The surface this antibody Fv covers is made mostly of loops, set around a hydrophobic patch on neighbouring strands and bordered by the target's N-terminus and by basic side chains on helices. The target is a Shewanella protein annotated as microcin J25-processing protein McjB C-terminal domain-containing protein, and the sequence may be just one domain of it. Every structure and binding effect here is computed, not measured.

Target sequence: MIFSKRVRAVFQNDRAKIDLPFFSGFPKNSCRGASIFLGYLLNARFPDSMIELIHGSNRYKNEHHYWLEVDGYIFDITADQFDQFSSPIYASLANPLQTYFSVIERSCVTKSYMGYALEETLKSDILRNLNVLLSSCKMPF

Starting Fv: VH: QVQLVQSGAEVKKPGASVKVSCKAFGYTFTSYDIHWVRQAPGQGLEWVGWIYPGDGDNNYAQKFQGRVTMTRDTSISTAYMELSRLRSDDTAVYYCARDSKLHDNFPIWGQGTMVTVSS VL: DIQMTQSPSSVSASVGDRVTIACRASESIEKDANWYQQRPGKAPQLLIYAASYLQSGVPSRFSGSGSGTDFTLTINSLQPEDFATYYCQQEDAEPFTFGGGTKLEIK

Computed backbone of the complex, before any changes:
Amino acid sequence: MIFSKRVRAVFQNDRAKIDLPFFSGFPKNSCRGASIFLGYLLNARFPDSMIELIHGSNRYKNEHHYWLEVDGYIFDITADQFDQFSSPIYASLANPLQTYFSVIERSCVTKSYMGYALEETLKSDILRNLNVLLSSCKMPF
Amino acid sequence: QVQLVQSGAEVKKPGASVKVSCKAFGYTFTSYDIHWVRQAPGQGLEWVGWIYPGDGDNNYAQKFQGRVTMTRDTSISTAYMELSRLRSDDTAVYYCARDSKLHDNFPIWGQGTMVTVSS
Amino acid sequence: DIQMTQSPSSVSASVGDRVTIACRASESIEKDANWYQQRPGKAPQLLIYAASYLQSGVPSRFSGSGSGTDFTLTINSLQPEDFATYYCQQEDAEPFTFGGGTKLEIK
Repeated sequence: MIFSKRVRAVFQNDRAKIDLPFFSGFPKNSCRGASIFLGYLLNARFPDSMIELIHGSNRYKNEHHYWLEVDGYIFDITADQFDQFSSPIYASLANPLQTYFSVIERSCVTKSYMGYALEETLKSDILRNLNVLLSSCKMPF
Repeated sequence: QVQLVQSGAEVKKPGASVKVSCKAFGYTFTSYDIHWVRQAPGQGLEWVGWIYPGDGDNNYAQKFQGRVTMTRDTSISTAYMELSRLRSDDTAVYYCARDSKLHDNFPIWGQGTMVTVSS
Repeated sequence: DIQMTQSPSSVSASVGDRVTIACRASESIEKDANWYQQRPGKAPQLLIYAASYLQSGVPSRFSGSGSGTDFTLTINSLQPEDFATYYCQQEDAEPFTFGGGTKLEIK
């Protein structure tokens, strides 16, 4: 949980240094990239965990949202882009978003990372930069 | 069986350092944070910090910053906490505890190591 | 830092009694509260996590409730082995802080 909070803090506080699509407006419109890169970092830290990218849709409003499921726990670090949420979701057993977004796809996070539409060198550079930012990140004590 | 086994009691003088060990059994040592929590005689519990043995990342409570160092040796599944510039109010039982991976609760505890600091 | 305030600091009760222990956080910690039992001379043992979930192997006479700032641990039908000190703990923010403890004594 604390590691995921550090990643969220980096995404929010250093978003201008992260070369991911839509990150200048984080957490708005950044759910896919944020979830994929969080999931990839979690996979490196916890290689024996089952980590899936969840794609949810509200087809009536043509809205899409992405979050993670890690060993059955919900991680949605962009949930607070929606007015009904005051904070991100970390390691929750409940998924309040399923009343609004129906799950249309689940995929393992490493496959989702490989299929994410950026050049491989750019993805590698983003990860390298994130790891540097995470080493220097100090959560409020 | 999952367990944490700590090194034996220590008696130290003020100004010295102490290094407590915590050996892990029965689980993948590199997959879970190890936290250190202390308890002064007759007192409550105080969180000191954590180390992640997978990469050596750590964080310490501000109160201990600059005096505590947490390390690990993955080849022997052992975590260490070193506390320097000891003073009498550092007298406590020091516990290592393993978290729940994704949560910062503590289902698994070592037996504790008494550190006595007396002049 | 988030302060956790437990009450009472001690309680005397008889075998078979129902005991309730309170914990108050200095700011909202949502459901990020845990409860521990510590028997004399022993390490703490996790009883309750996420305010209300029973840890594996813990007897069902233990229950937890609350969210936000106010949390309770309830022991139904107190047993002799429940004579111990109980601590709440928050996992919402570092430093992870514990309540001051509640010592449960047998009358």

Numbering is sequential along each chain, without an antibody scheme. At the start, CDR-H3 lies against the hydrophobic patch, the other heavy loops meet target Arg45 and Arg6, and the light chain covers target Met1 and Ile2.

Candidate 1 is light p.Asp92Glu, and its predicted binding is about unchanged from the start. This CDR-L3 residue keeps its backbone hydrogen bond to target Lys5, and the longer side chain adds a salt bridge to the same lysine. Pairing flexible charges may barely repay the cost of ordering and desolvating them. The starting design remains the incumbent.

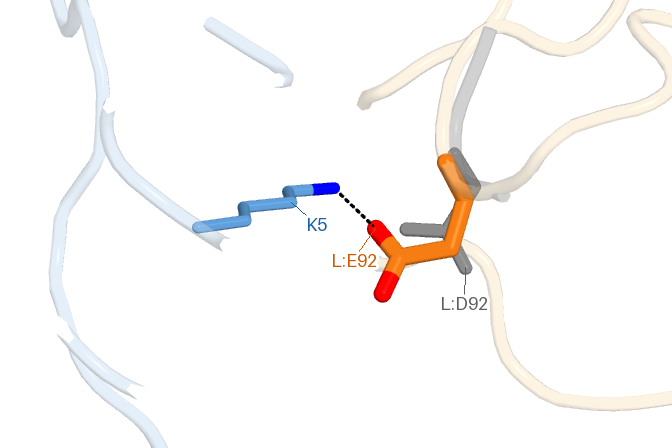
Light p.Asp92Glu beside target Lys5, with the old side chain gray, the new one orange and the target blue. Throughout, dashed lines are the polar contacts of just the one model drawn; the description keeps to bonds found in a majority of the models.

All told, candidate 2, heavy p.His103Arg, is predicted to bind far more strongly. The CDR-H3 histidine rests against target Tyr73 and Ala91 and hydrogen-bonds to the latter's backbone. Arginine keeps all this and reaches target Met1, while heavy Trp50 gains contact with target Ile2. A long, flexible hydrogen-bond donor seems to fit this space better. The candidate becomes the incumbent.

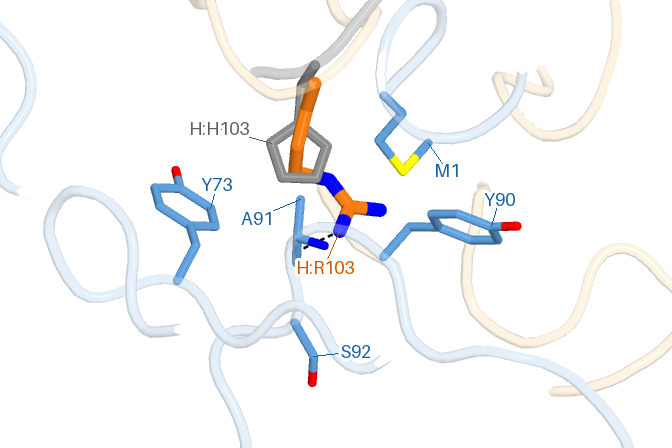
Heavy p.His103Arg among target Met1, Tyr73, Tyr90, Ala91 and Ser92.

Modelling suggests that with light p.Glu30Thr, candidate 3, the Fv roughly retains its affinity. The CDR-L1 glutamate hydrogen-bonds to target Ser87, whereas threonine finds no lasting partner. Elsewhere, heavy Lys101 gains a salt bridge to target Asp71, so the lost bond may be either cheap or compensated. The mutation is not kept.

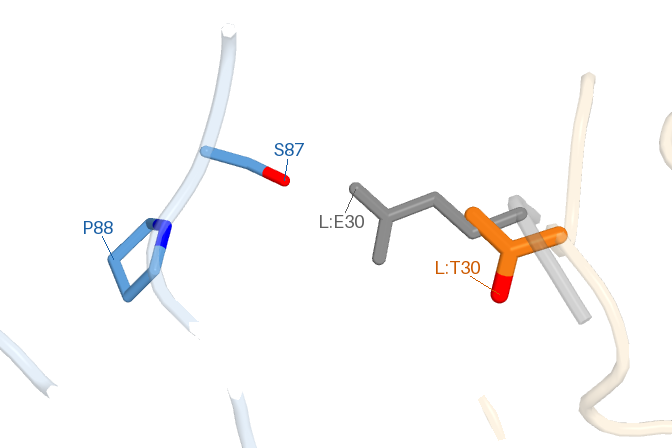
Light p.Glu30Thr near target Ser87 and Pro88.

Candidate 4 is heavy p.Asp55Ala/light p.Asp32Asn, and predicted binding improves on the incumbent. In CDR-H2, alanine gives up the aspartate's marginal contact with target Arg45, which now forms a salt bridge with heavy Asp57. In CDR-L1, asparagine grazes target Met1 just as aspartate does. Shedding poorly paired charges plausibly lowers the desolvation cost, but neither mutation can be credited alone. Both go forward.

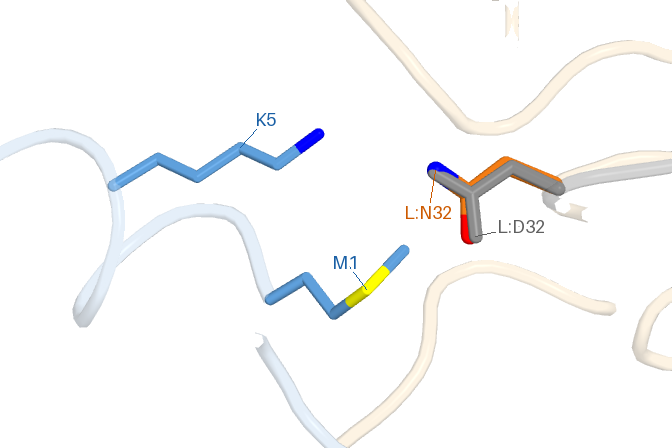
Light p.Asp32Asn beside target Met1 and Lys5.

On balance, candidate 5, heavy p.Asn59Met/light p.Asn32His, is expected to bind more weakly. In CDR-H2, methionine settles against target Lys138, where asparagine only brushes that lysine and target Met139. The histidine sits more firmly on target Met1, and light Glu94 gains a salt bridge to target Arg6. Against these gains, heavy Trp50 leaves target Ile2. That may be the cost, though the contacts do not identify the mutation responsible. Both are dropped.

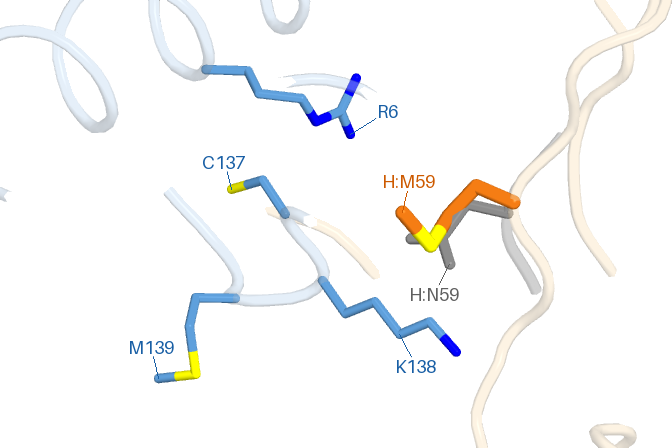
Heavy p.Asn59Met with target Arg6, Cys137, Lys138 and Met139.

With heavy p.Tyr52Met, candidate 6, the modelled Fv loses affinity. The CDR-H2 tyrosine lies against target Arg45 and hydrogen-bonds to its backbone; methionine keeps only the packing. Heavy Asp57 also loses its salt bridge to that arginine, and heavy Trp50 and Asp104 no longer pack against target Ile2. A flexible chain probably supports this region less well than a flat ring. The incumbent stays.

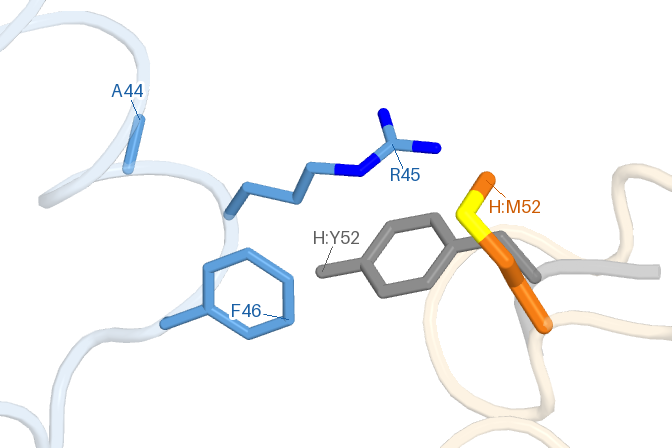
Heavy p.Tyr52Met against target Ala44, Arg45 and Phe46.

Candidate 7 carries heavy p.Leu102Phe, and predicted binding is weakened relative to the incumbent. This CDR-H3 leucine occupies the patch formed by target Phe46, Val70, Tyr73 and Phe75, with a main-chain hydrogen bond to target Met1. Phenylalanine preserves those contacts and extends to target Asp71. Meanwhile target Ile2 gains packing from light Glu94 but loses it from heavy Trp50 and Asp104. The larger ring may be displacing its neighbours, and leucine is retained.

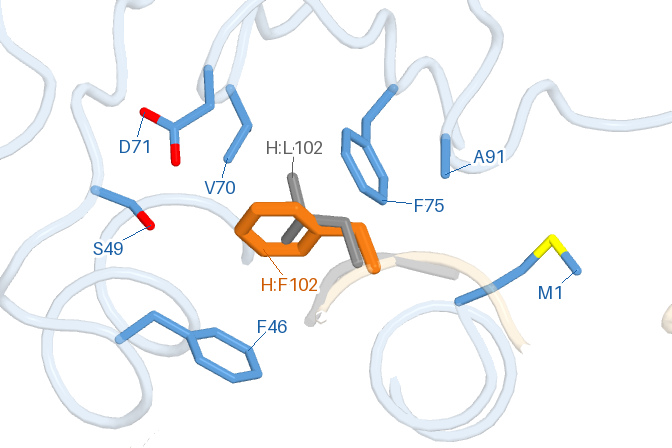
Heavy p.Leu102Phe among target Met1, Phe46, Val70, Asp71 and Phe75.

Overall, candidate 8, heavy p.Arg103Trp, is predicted to bind far more weakly. Arginine engages target Met1, Tyr73 and Ala91, but the tryptophan variant cannot be placed reliably on the target, so there are no new contacts to interpret. A rigid indole may simply not fit, though that is conjecture. Arginine stays.

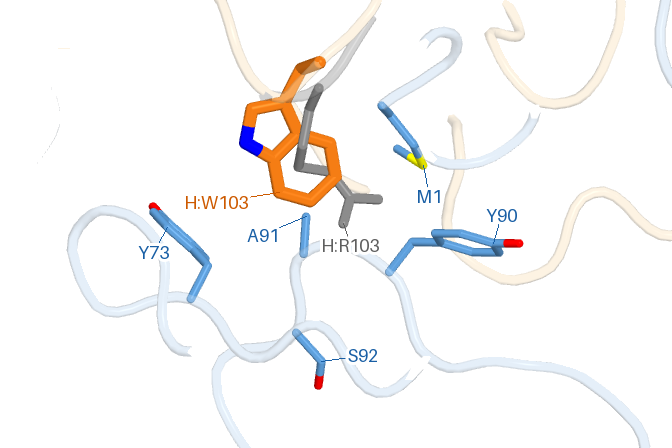
Heavy p.Arg103Trp with target Met1, Tyr73, Tyr90, Ala91 and Ser92.

Modelling suggests that with heavy p.Tyr52Phe, candidate 9, the Fv gains affinity. The hydrogen bond to the backbone of target Arg45 goes with the hydroxyl, but the ring remains on that residue and now meets target Phe46 too. Since methionine lacks the same bond and fares worse, the aromatic ring appears to be what counts. This is the new incumbent.

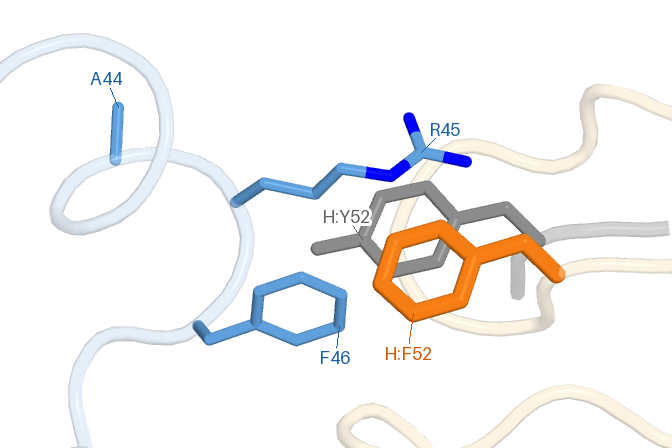
Heavy p.Tyr52Phe against target Ala44, Arg45 and Phe46.

Candidate 10 is light p.Glu94Tyr, and computed binding falls below the incumbent's. The CDR-L3 glutamate only skims target Ile2 and Phe141. Tyrosine presses against the isoleucine while heavy Trp50 loses its hold there, perhaps exchanging a better contact for a poorer one. The mutation is set aside.

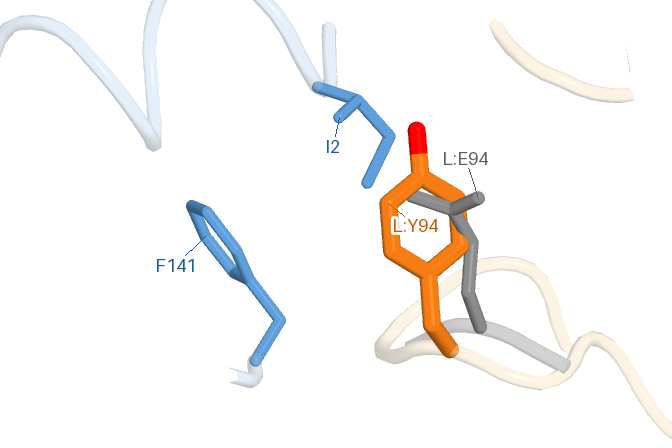
Light p.Glu94Tyr beside target Ile2 and Phe141.

All told, candidate 11, heavy p.Asp104Ser, is expected to bind much as the incumbent does. This CDR-H3 aspartate makes only glancing contact with target Met1 and Ile2, and serine just grazes the latter. Neither seems to contribute much, and removing the charge brings no evident benefit. The incumbent stands.

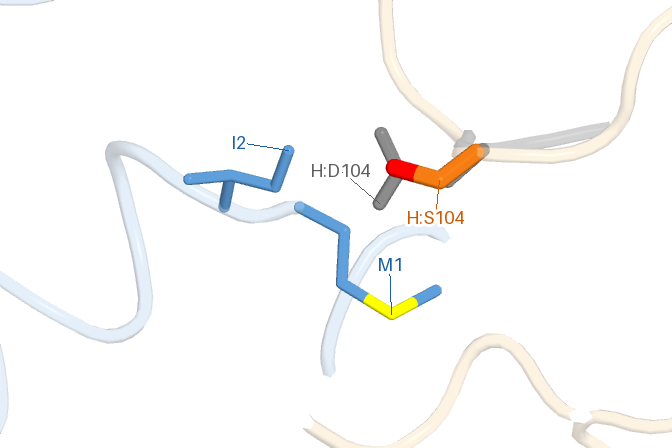
Heavy p.Asp104Ser beside target Met1 and Ile2.

With heavy p.Asn59Asp, candidate 12, the Fv keeps about the same modelled affinity. Asparagine has no stable target contact in the incumbent, and aspartate only just reaches target Lys138. The charges are complementary, but no salt bridge forms, which may explain the indifference. The mutation is not carried forward.

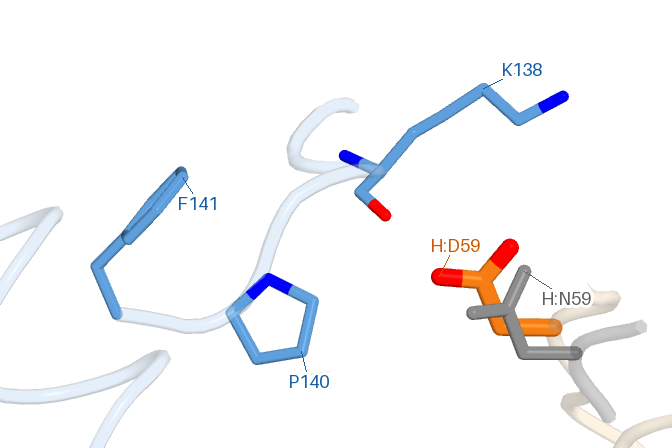
Heavy p.Asn59Asp near target Lys138, Pro140 and Phe141.

Candidate 13 is light p.Glu94Tyr/light p.Phe96Arg, and predicted binding is greatly weakened. Tyrosine lies against target Ile2 and Phe141, which glutamate merely brushes. Further along CDR-L3, arginine abandons the phenylalanine's packing on target Ile2 and finds nothing steady instead. The tyrosine alone costs less against the same incumbent, so the extra penalty probably comes from replacing a hydrophobic contact with a charge. Neither is kept.

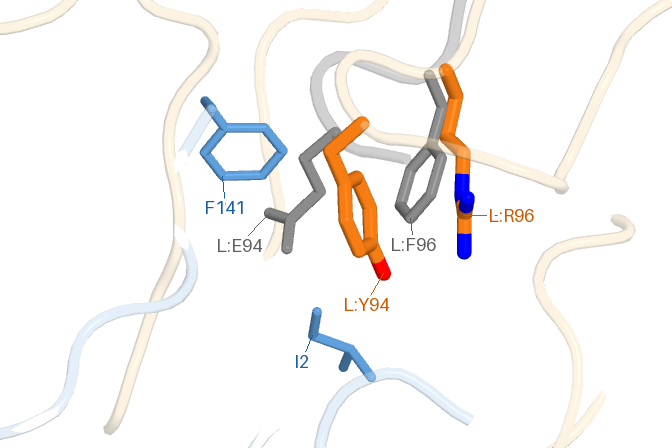
Light p.Glu94Tyr/light p.Phe96Arg with target Ile2 and Phe141.

Taken as a whole, candidate 14, heavy p.Asp33Ser/heavy p.Asp104Gln, is predicted to bind more strongly. Heavy Asp33 in CDR-H1 has by now lost its initial salt bridge to target Arg45, and serine likewise has no lasting target contact. Glutamine turns the marginal contacts of heavy Asp104 into hydrogen bonds to the backbones of target Met1 and Ile2, plus packing on the isoleucine. Its longer reach and amide offer a plausible explanation, given that serine there changes little, but neither mutation is tested alone. Both enter the incumbent.

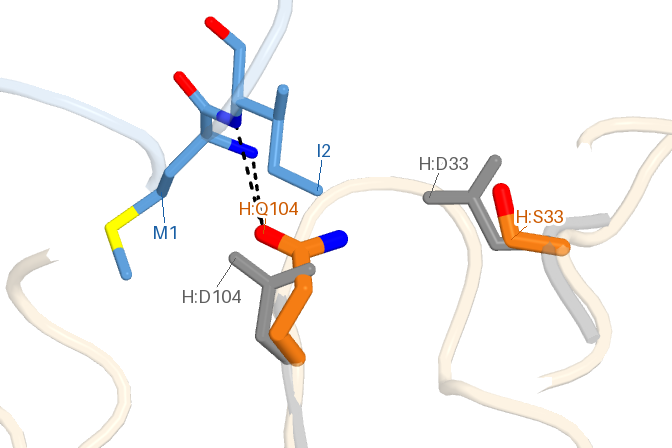
Heavy p.Asp33Ser/heavy p.Asp104Gln with target Met1 and Ile2.

Modelling suggests that with heavy p.Asn58Lys, candidate 15, affinity is essentially retained. Neither side chain at this CDR-H2 position holds a target contact, so the added charge presumably has little to act on. The incumbent is unchanged.

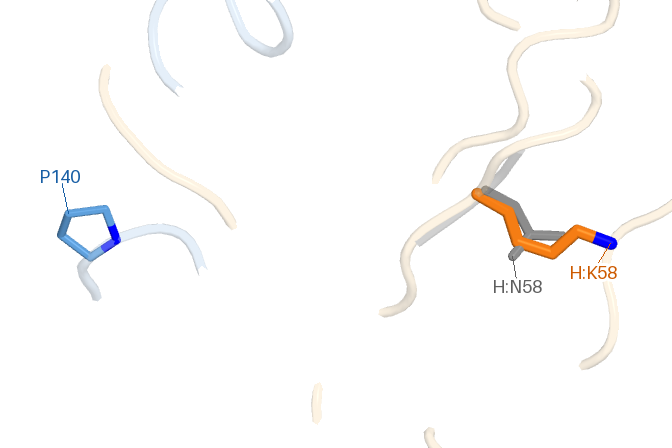
Heavy p.Asn58Lys with target Pro140.

The best design of the series is candidate 14, which differs from the start by heavy p.Asp33Ser/p.Tyr52Phe/p.Asp55Ala/p.His103Arg/p.Asp104Gln and light p.Asp32Asn. Its predicted binding is far better than the start's, and its interface is modelled with confidence.

Final Fv: VH: QVQLVQSGAEVKKPGASVKVSCKAFGYTFTSYSIHWVRQAPGQGLEWVGWIFPGAGDNNYAQKFQGRVTMTRDTSISTAYMELSRLRSDDTAVYYCARDSKLRQNFPIWGQGTMVTVSS VL: DIQMTQSPSSVSASVGDRVTIACRASESIEKNANWYQQRPGKAPQLLIYAASYLQSGVPSRFSGSGSGTDFTLTINSLQPEDFATYYCQQEDAEPFTFGGGTKLEIK

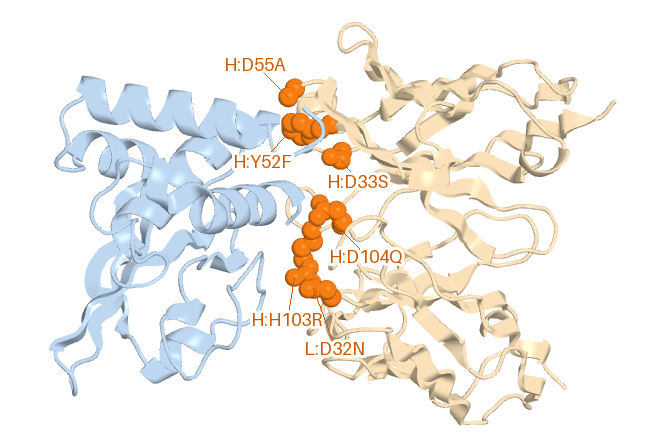
The whole final complex, with the target pale blue, the Fv pale orange and the side chains that differ from the start as orange spheres.

Against this target, the predictions favor an interface centred on CDR-H3. Heavy Lys101 pairs with target Asp48 and Asp71, although no candidate tests it. Heavy position 102 prefers leucine to phenylalanine in the hydrophobic patch, and heavy 103 strongly prefers arginine beside target Tyr73 and Ala91. Glutamine at heavy 104, bonding to the target's N-terminal backbone, is favored at least alongside heavy Ser33. Around this core, the models favor phenylalanine at heavy 52 against target Arg45 and Phe46, and the rings of heavy Trp50 and light Phe96 on target Ile2. Neutral residues at heavy 55 and light 32 are favored as a pair.

The predictions disfavor bulky aromatics at heavy 102 and 103, methionine at heavy 52, tyrosine at light 94 and probably a charge at light 96. Separation of heavy Trp50 from target Ile2 recurs among the poorer candidates, a warning sign if not a demonstrated cause. The polar swaps at light 30 and 92 and heavy 58 and 59 leave predicted binding about where it is, even when they add a salt bridge.